# Shaping a helical minibinder against a phasin domain

A phenylalanine juts from a long helix of the target, a bacterial phasin domain-containing protein, and offers a broad aromatic face. From there, a strip of largely nonpolar side chains runs along the helix to a turn. The starting minibinder, 68 residues long, lays two helices against this strip.

Target sequence: MNASVMGNLEDFQSMGKDNVDAMVQSSKILTKGMEDLTRAFFDLAQNSVEQSVAVSQAMLKAKTLKEVTDMQNDLVKKSFDQFVAEGTKLSELSVKVANDAAEPLTSRMNEVASRFSASA

Starting binder sequence: DKKEKVTIVLFNVKKGLAIVASAIYVFYKFYPGNDESEEKAEKRLEEFIEKIEKKFGELLEEIEEVLN

This is the structural model for those sequences.
């Protein structure tokens, strides 16, 4: 076998390895992203409960039912605003994770396309 | 009135418990579940439950003080 055949085999093996490496990197990024999303959800749940507890503690110290009712109405409004803001943040994080996980695959596709263009 | 005030507070406790149950459900349903992540996930869940128990415990003691 001559050096030309040996070089072609090495190029083929390198392309296969590069494809596997890209899939591994994408999988690692996706796994970490899912962990980050789960952590973000837990943090939001914890913050929501802590807010409700803090407001309830203040209600127990209030002297009139009107004060308690006003505090409850304020809690409901703030909880809704936070639900919207936090949902938006989770959506943005989800998009970022998807884009980051796709990047190694996209970069590999561009490299392959560039190699074929250069040889043409 | 003490009773009406405590009723509103207990409603918020019920809501908080529903949020906690939902978070635990989401955790178990959507966590990836591999060997290394499983151990770290259990520790994170325990920390979450411990913080929640502390906050609810403080609130329940204050409710008891109001009723006595």
């Amino acid at each position: 076998m001559n050096a030309s055949v040996m070089g072609n085999l090495e190029d083929f093996q390198s392309m296969g390895k590069d494809n596997v490496d890209a899939m591994v990197q994408s999988s690692k990024i996706l796994t970490k992203g899912m962990e980050d999303l789960t952590r973000a959800f837990f943090d939001l749940a914890q913050n929501s409960v802590e807010q409700s507890v803090a407001v309830s503690q203040a209600m127990l110290k209030a002297k009139t039912l009107k004060e308690v009712t006003d505090m409850q109405n304020d809690l409901v409004k703030k909880s809704f605003d936070q639900f919207v803001a936090e949902g938006t943040k989770l959506s943005e994080l989800s998009v970022k994770v998807a884009n980051d996980a796709a990047e190694p695959l996209t970069s590999r596709m561009n490299e392959v396309a560039s190699r074929f263009s250069a040889s043409a | 009135d003490k009773k009406e005030k405590v009723t509103i507070v207990l409603f918020n406790v019920k809501k908080g418990l529903a949020i906690v149950a939902s978070a635990i459900y989401v955790f178990y349903k959507f966590y990836p579940g591999n060997d290394e992540s499983e151990e770290k996930a259990e520790k994170r869940l325990e920390e979450f439950i411990e913080k929640i128990e502390k906050k609810f415990g403080e609130l329940l003691e204050e409710i008891e003080e109001v009723l006595n």

All structures and effects here are computed, not measured, and each outcome reflects how a structure prediction model rates the interface. Every mutant is made from the best design so far, and residues belong to the binder unless identified as the target's.

## The target's long helix

Problem: What does Val9→Ala/Glu58→Leu/Leu59→Tyr do to the starting design?

Solution: Predicted affinity decreases sharply, and the edits are dropped. Val9, on the binder's first helix, originally rests against target Ser56, Met59 and Leu60. On the second helix, Leu59 covers target Val53, Ser56 and Gln57, while Glu58 only grazes that glutamine. The mutant cannot be placed reliably, and the three effects cannot be separated.

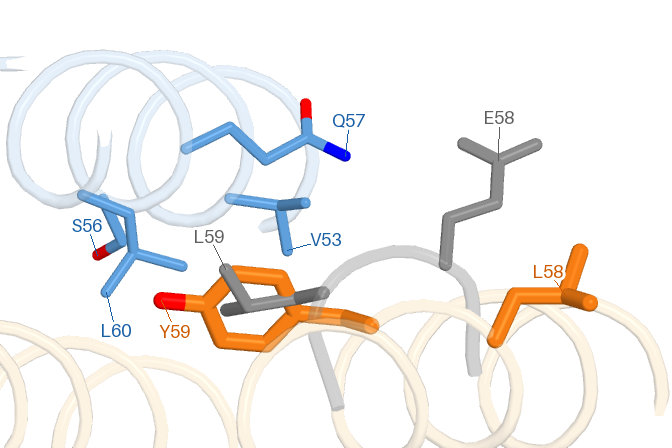
Leu59→Tyr and Glu58→Leu, with old side chains in gray, new ones in orange, and target Val53, Ser56, Gln57 and Leu60 in blue. In every panel, a dashed line is a polar contact in that particular model; a bond that most other predictions lack is treated as absent in the text.

Problem: How does Tyr28→Lys/Lys51→Arg/Lys55→Leu fare?

Solution: It ranks higher and becomes the best design so far. Lys51 only brushes target Gln46, whereas Arg51 forms a salt bridge with target Glu50. Leu55 keeps the lysine's contacts with target Glu50 and Val53, and its nonpolar tip may suit the valine better. Position 28 has no lasting contact either way. Nearby, Arg44 trades its closeness to the like-charged target Arg39 for bonds to target Asp43 and Gln46. No single edit can take the credit.

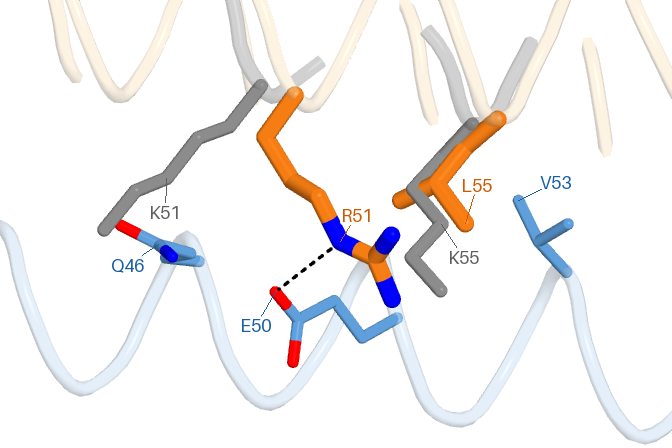
Lys55→Leu and Lys51→Arg beside target Gln46, Glu50 and Val53.

## The turn and the aromatic end

Problem: What follows from Glu4→Ile/Val9→Ala?

Solution: A large predicted loss rules the pair out. Ile4 leans on target Leu65 as the glutamate does, but Ala9 loses target Met59 and scarcely reaches target Ser56 and Leu60. This suggests a gap where the valine's methyl groups normally sit.

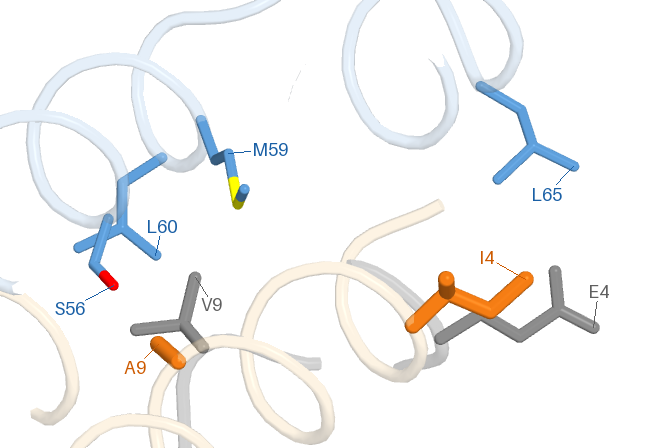
Val9→Ala and Glu4→Ile with target Ser56, Met59, Leu60 and Leu65.

Problem: What is the effect of Ile8→Ala?

Solution: The modelled interaction gets much weaker, so Ile8 stays. From the first helix, isoleucine nestles among target Met59, Val68 and Gln72, on both sides of the turn. Alanine only skims the first two, probably leaving this hollow underfilled.

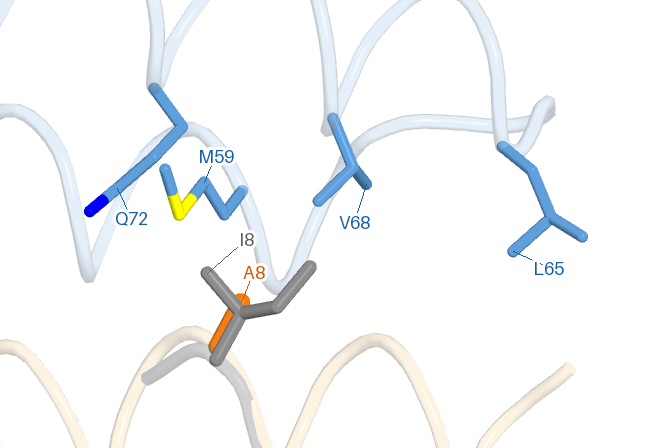
Ile8→Ala among target Met59, Leu65, Val68 and Gln72.

Problem: Where does Phe27→Arg/Phe48→Asp rank?

Solution: It ranks about level and is not adopted. Arg27, on the first helix, still lies against target Thr38 and Phe42, the jutting phenylalanine. Asp48, on the second, keeps target Phe42 but loses target Gln46. New packing by Val20 and Phe30 may offset contacts lost by Tyr31 and Arg44.

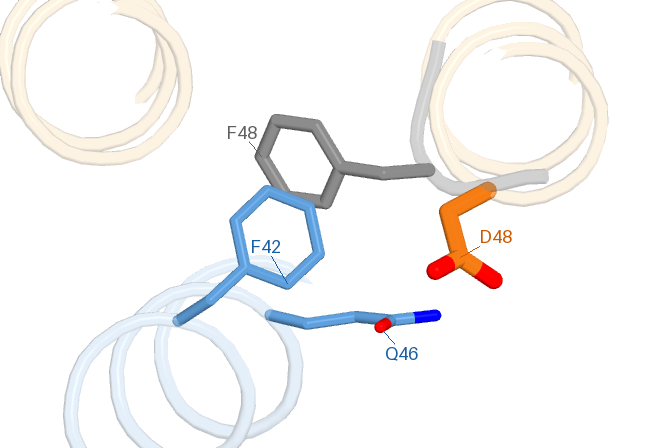
Phe48→Asp next to target Phe42 and Gln46.

Problem: What does Val9→Ala do alone?

Solution: Predicted affinity decreases steeply, and valine is retained. Its fit against target Ser56, Met59 and Leu60 gives way to a complex too uncertain to interpret. Removing two methyl groups is enough, so this edit could account for the losses of the earlier mutants that carry it.

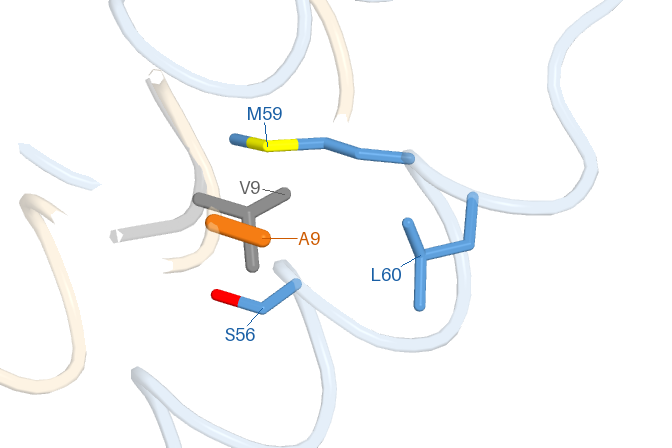
Val9→Ala facing target Ser56, Met59 and Leu60.

## The binder's loop and the polar contacts

Problem: Does Asn34→Arg change the ranking?

Solution: The rank is essentially unchanged, and Asn34 remains. This loop residue goes from no lasting contact to a hydrogen bond with target Glu35. That bond uses the backbone rather than the new charged group, and Arg44 meanwhile loses its bond to target Gln46.

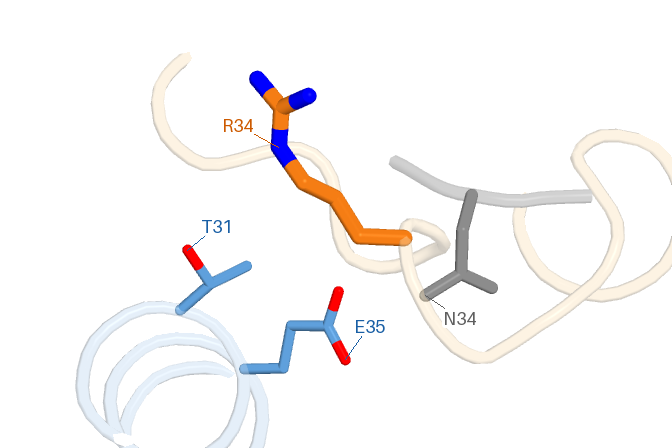
Asn34→Arg near target Thr31 and Glu35.

Problem: What comes of Asn12→Asp/Phe27→Leu/Leu59→Met?

Solution: The mutant ranks far lower and is set aside. Before the edits, Asn12 on the first helix hydrogen-bonds to target Ser56 and Gln72, Phe27 covers target Thr38 and Phe42, and Leu59 lies over target Val53, Ser56 and Gln57. Afterwards, there is no dependable arrangement to show which change matters.

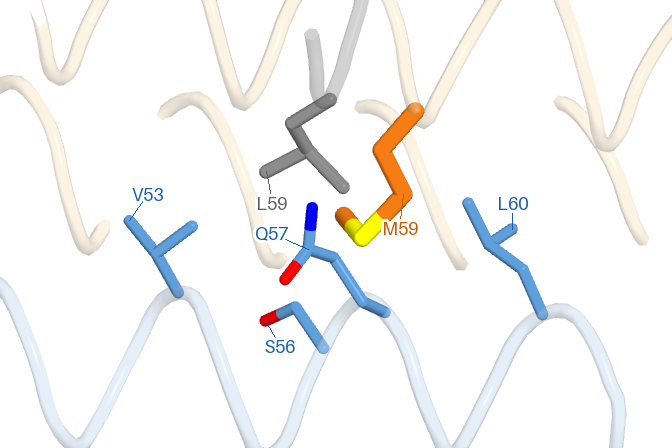
Leu59→Met, with the mutant laid onto the earlier design's pose, beside target Val53, Ser56 and Gln57.

Problem: And Asn12→Asp by itself?

Solution: The modelled interaction gets weaker, so asparagine is kept. Aspartate still bonds to target Ser56 and Gln72, but Val9 slips off that serine and Leu59 off target Val53. Sheltering a charge from water may be costly here. The drop is smaller than the triple mutant's, suggesting that its other edits contribute.

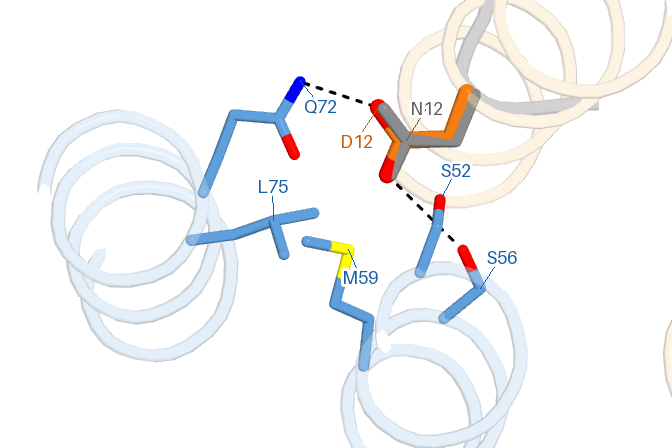
Asn12→Asp with target Ser56, Met59 and Gln72.

Problem: How does the design respond to Phe30→Pro?

Solution: There is a predicted loss, and the edit is discarded. Phe30, at the end of the first helix, touches target Met34, while proline finds no steady partner. Tyr31 also comes away from target Thr38, and Arg44 again approaches target Arg39. Proline lacks a backbone amide hydrogen and may reshape the entry to the loop.

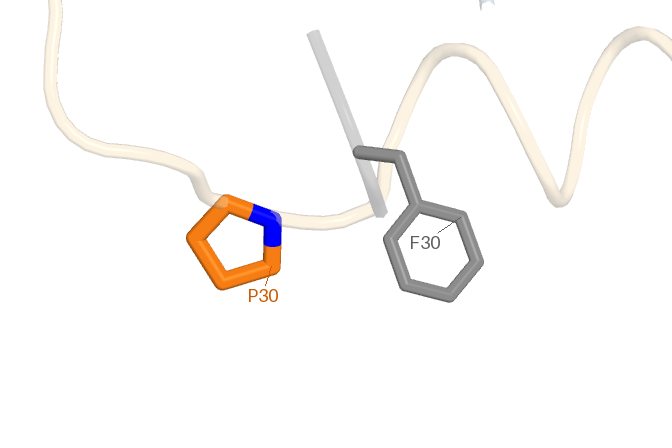
Phe30→Pro, with the old binder laid onto the new pose and no target residue close enough to draw.

## Target Leu60 and the valine strip

Problem: What happens with Lys5→Ile/Val9→Asn/Ile63→Leu?

Solution: Predicted affinity decreases greatly, and none of the edits is kept. All three original residues touch target Leu60, and Lys5 also hydrogen-bonds to the backbone of target Leu60 and Ala62. The mutant's placement is uncertain. Isoleucine cannot make the lysine's bonds and asparagine brings a polar group to a greasy patch, so either could contribute.

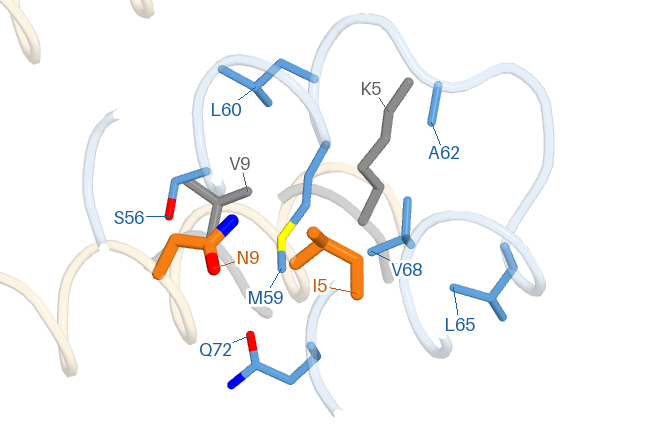
Lys5→Ile and Val9→Asn, laid onto the earlier design's pose, near target Met59, Leu60, Ala62 and Val68.

Problem: How does Ile52→Ala/Ile63→Val compare?

Solution: The modelled interaction gets stronger, making this the best design so far. Both edits shorten side chains on the second helix: Ala52 nearly lets go of target Val49, while Val63 still meets target Leu60. Elsewhere, Tyr31 gains hydrogen bonds to target Thr38 and the backbone of target Met34, and Arg44 to the backbone of target Phe42. Less bulk may let the binder settle differently, though neither edit is tested alone.

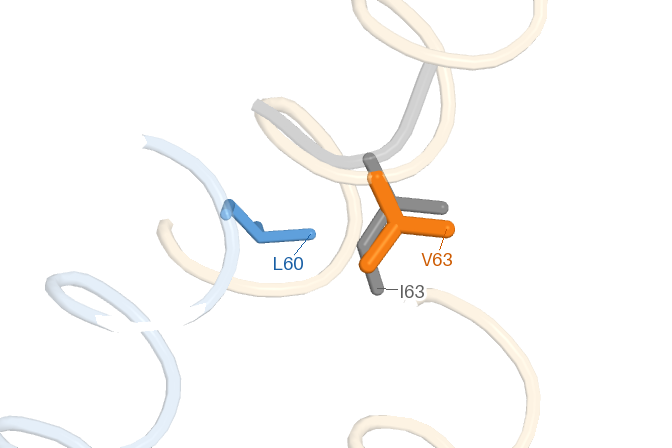
Ile63→Val against target Leu60.

Problem: What is the result of Val9→Ala/Leu45→Val?

Solution: It ranks much lower and is not carried forward. The edits trim side chains at opposite ends of the interface, Val9 beside target Met59 and Leu60, and Leu45 beside target Phe42. No trustworthy complex emerges. Since Val9→Ala alone brings a large predicted loss, this says little about position 45.

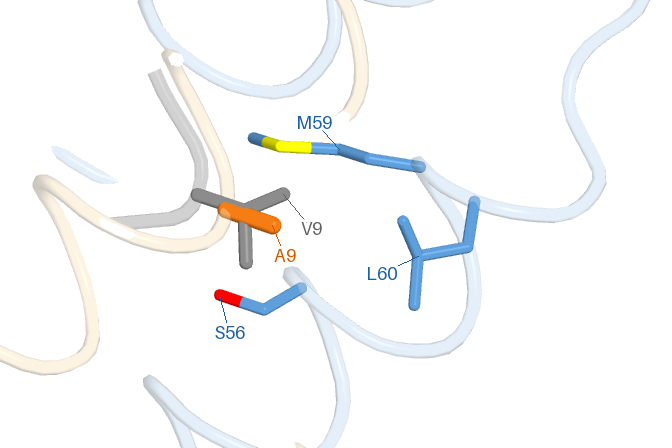
Val9→Ala alongside target Ser56, Met59 and Leu60.

Problem: What does Lys5→Arg/Leu55→Ile bring?

Solution: Predicted affinity decreases, leaving Lys5 and Leu55 in place. Arg5 keeps the bond to the backbone of target Ala62, but leaves target Leu60 and touches target Leu65. Ile55 adds target Val49 to the leucine's contacts. The missing bond to the target Leu60 backbone may be responsible, as may isoleucine's poorer fit to a helix.

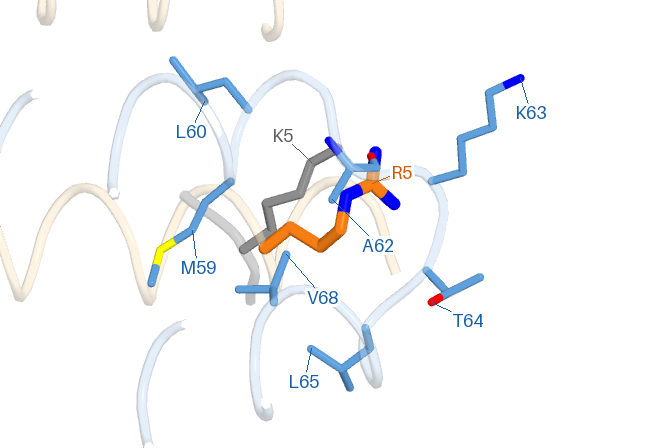
Lys5→Arg beside target Leu60, Ala62, Leu65 and Val68.

## From target Gln72 to Phe42

Problem: Where does Asn12→Tyr/Ile19→Met/Arg44→Leu land?

Solution: The predicted loss is large, and the mutant is dropped. Tyr12 lies against target Met59, Gln72 and Leu75, keeping the bond to the glutamine but not to target Ser56. Ile8 and Val9 both lose target Met59, suggesting that the ring crowds them out. Met19 gives up the isoleucine's contact with target Val49, and Leu44 replaces arginine's polar bonds with packing across target Thr38, Arg39 and Phe42. Each edit's share is unknown.

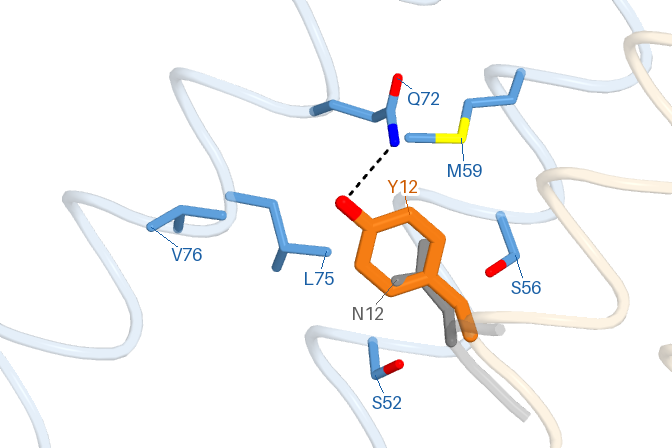
Asn12→Tyr among target Ser56, Met59, Gln72 and Leu75.

Problem: How does Ala23→Glu/Tyr31→Glu/Leu59→Val turn out?

Solution: The modelled interaction gets far weaker, and the original residues stay. Ala23 normally sits against target Phe41, Tyr31 bonds to target Met34 and Thr38, and Leu59 covers target Val53, Ser56 and Gln57. A new charge beside an aromatic ring could be costly, as could the shorter valine, but the complex is too poorly defined to tell.

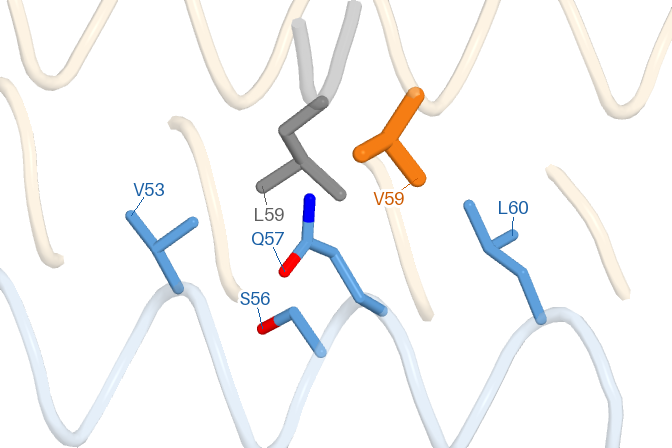
Leu59→Val, with the mutant laid onto the earlier design's pose, near target Val53, Ser56, Gln57 and Leu60.

Problem: What happens with Arg44→Met?

Solution: Predicted affinity increases, and this mutant takes over as the best design so far. On the second helix, Arg44 touches target Phe42 and bonds to its backbone, as well as to target Asp43 and Gln46. Methionine forgoes those bonds and spreads over target Thr38, Arg39 and Phe42. An uncharged, largely nonpolar side chain plausibly suits a spot between an aromatic ring and a positive charge.

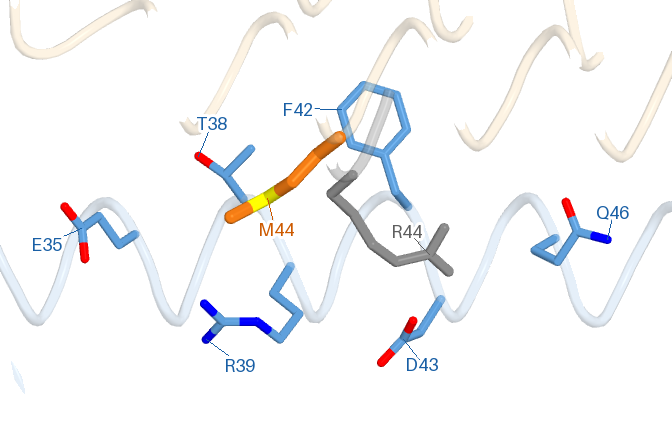
Arg44→Met beside target Thr38, Arg39, Phe42, Asp43 and Gln46.

Problem: What effect does Glu4→Lys/Phe48→Ile/Glu62→Lys have?

Solution: The mutant ranks far lower and is left behind. Lys4 still rests on target Leu65, but Ile48 misses the phenylalanine's contact with target Ala45, and Lys62, on the second helix, loses the glutamate's hydrogen bond to target Gln57. Phe27 also leaves target Phe42. Because an earlier mutant tolerates aspartate at position 48, the charge reversals are plausible causes, though neither is isolated.

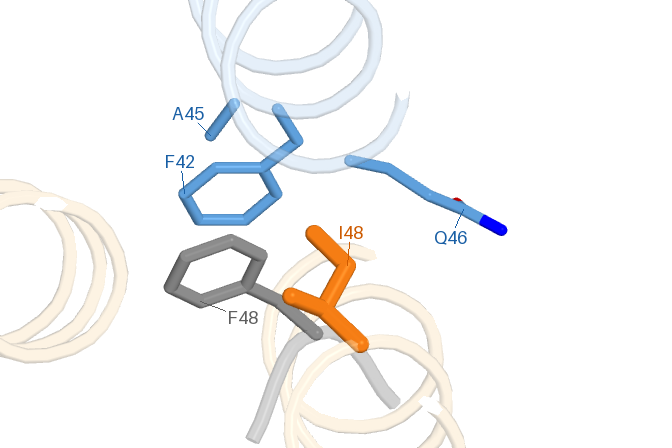
Phe48→Ile against target Phe42, Ala45 and Gln46.

Problem: How does Met44→Tyr/Arg51→Thr/Phe56→Met rank?

Solution: Predicted affinity holds about steady, and the edits are not adopted. Tyr44 covers the same target residues as methionine, and Thr51 touches target Gln46 as the arginine now does. Met56 loses the phenylalanine's contact with target Val49 and hardly reaches target Val53. Ile19 and Phe48 move onto target Val49, perhaps making up the difference.

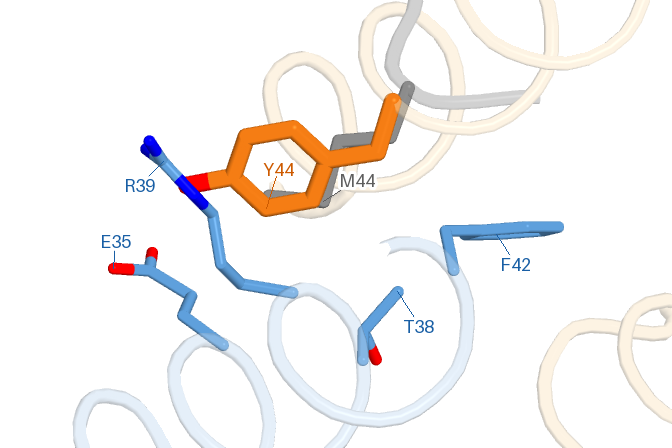
Met44→Tyr with target Glu35, Thr38, Arg39 and Phe42.

## The whole interface

The best design overall carries Tyr28→Lys/Arg44→Met/Lys51→Arg/Ile52→Ala/Lys55→Leu/Ile63→Val. It ranks far higher than the start, and its interface is predicted with confidence.

Final binder sequence: DKKEKVTIVLFNVKKGLAIVASAIYVFKKFYPGNDESEEKAEKMLEEFIERAEKLFGELLEEVEEVLN

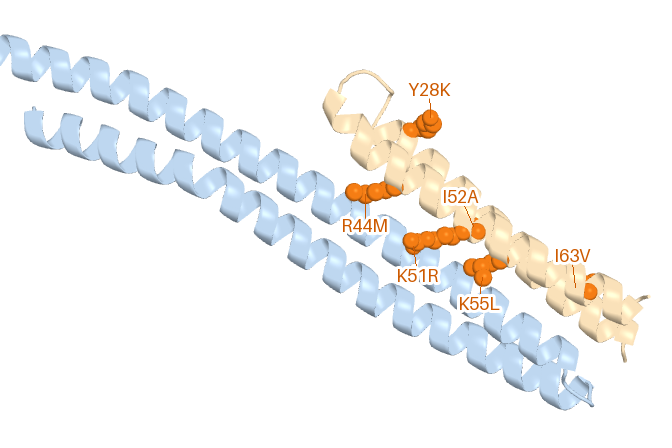
The final complex, with the target in pale blue, the binder in pale orange, and side chains that differ from the start as orange spheres.

Near the target's turn, the predictions favor branched nonpolar side chains at binder positions 8 and 9, filling the space around target Met59, Leu60 and Val68. Alanine at either position brings a large predicted loss. Position 12 is best served by a small, neutral hydrogen-bonding group, with asparagine bridging target Ser56 and Gln72. Lysine at position 5, bonded to the turn's backbone, also looks worth keeping, though it is only changed alongside other residues.

Around target Phe42, the predictions favor uncharged packing at position 44, where methionine outranks arginine despite giving up polar bonds. Along the strip, the best design uses leucine at positions 55 and 59 and smaller nonpolar side chains at 52 and 63, although their individual contributions are unresolved. The changes to avoid are shrinking Ile8 or Val9, putting a negative charge at position 12 and placing proline at position 30. Mutants with several edits also caution against a bulky ring at position 12 and against giving up the bond from Glu62 to target Gln57.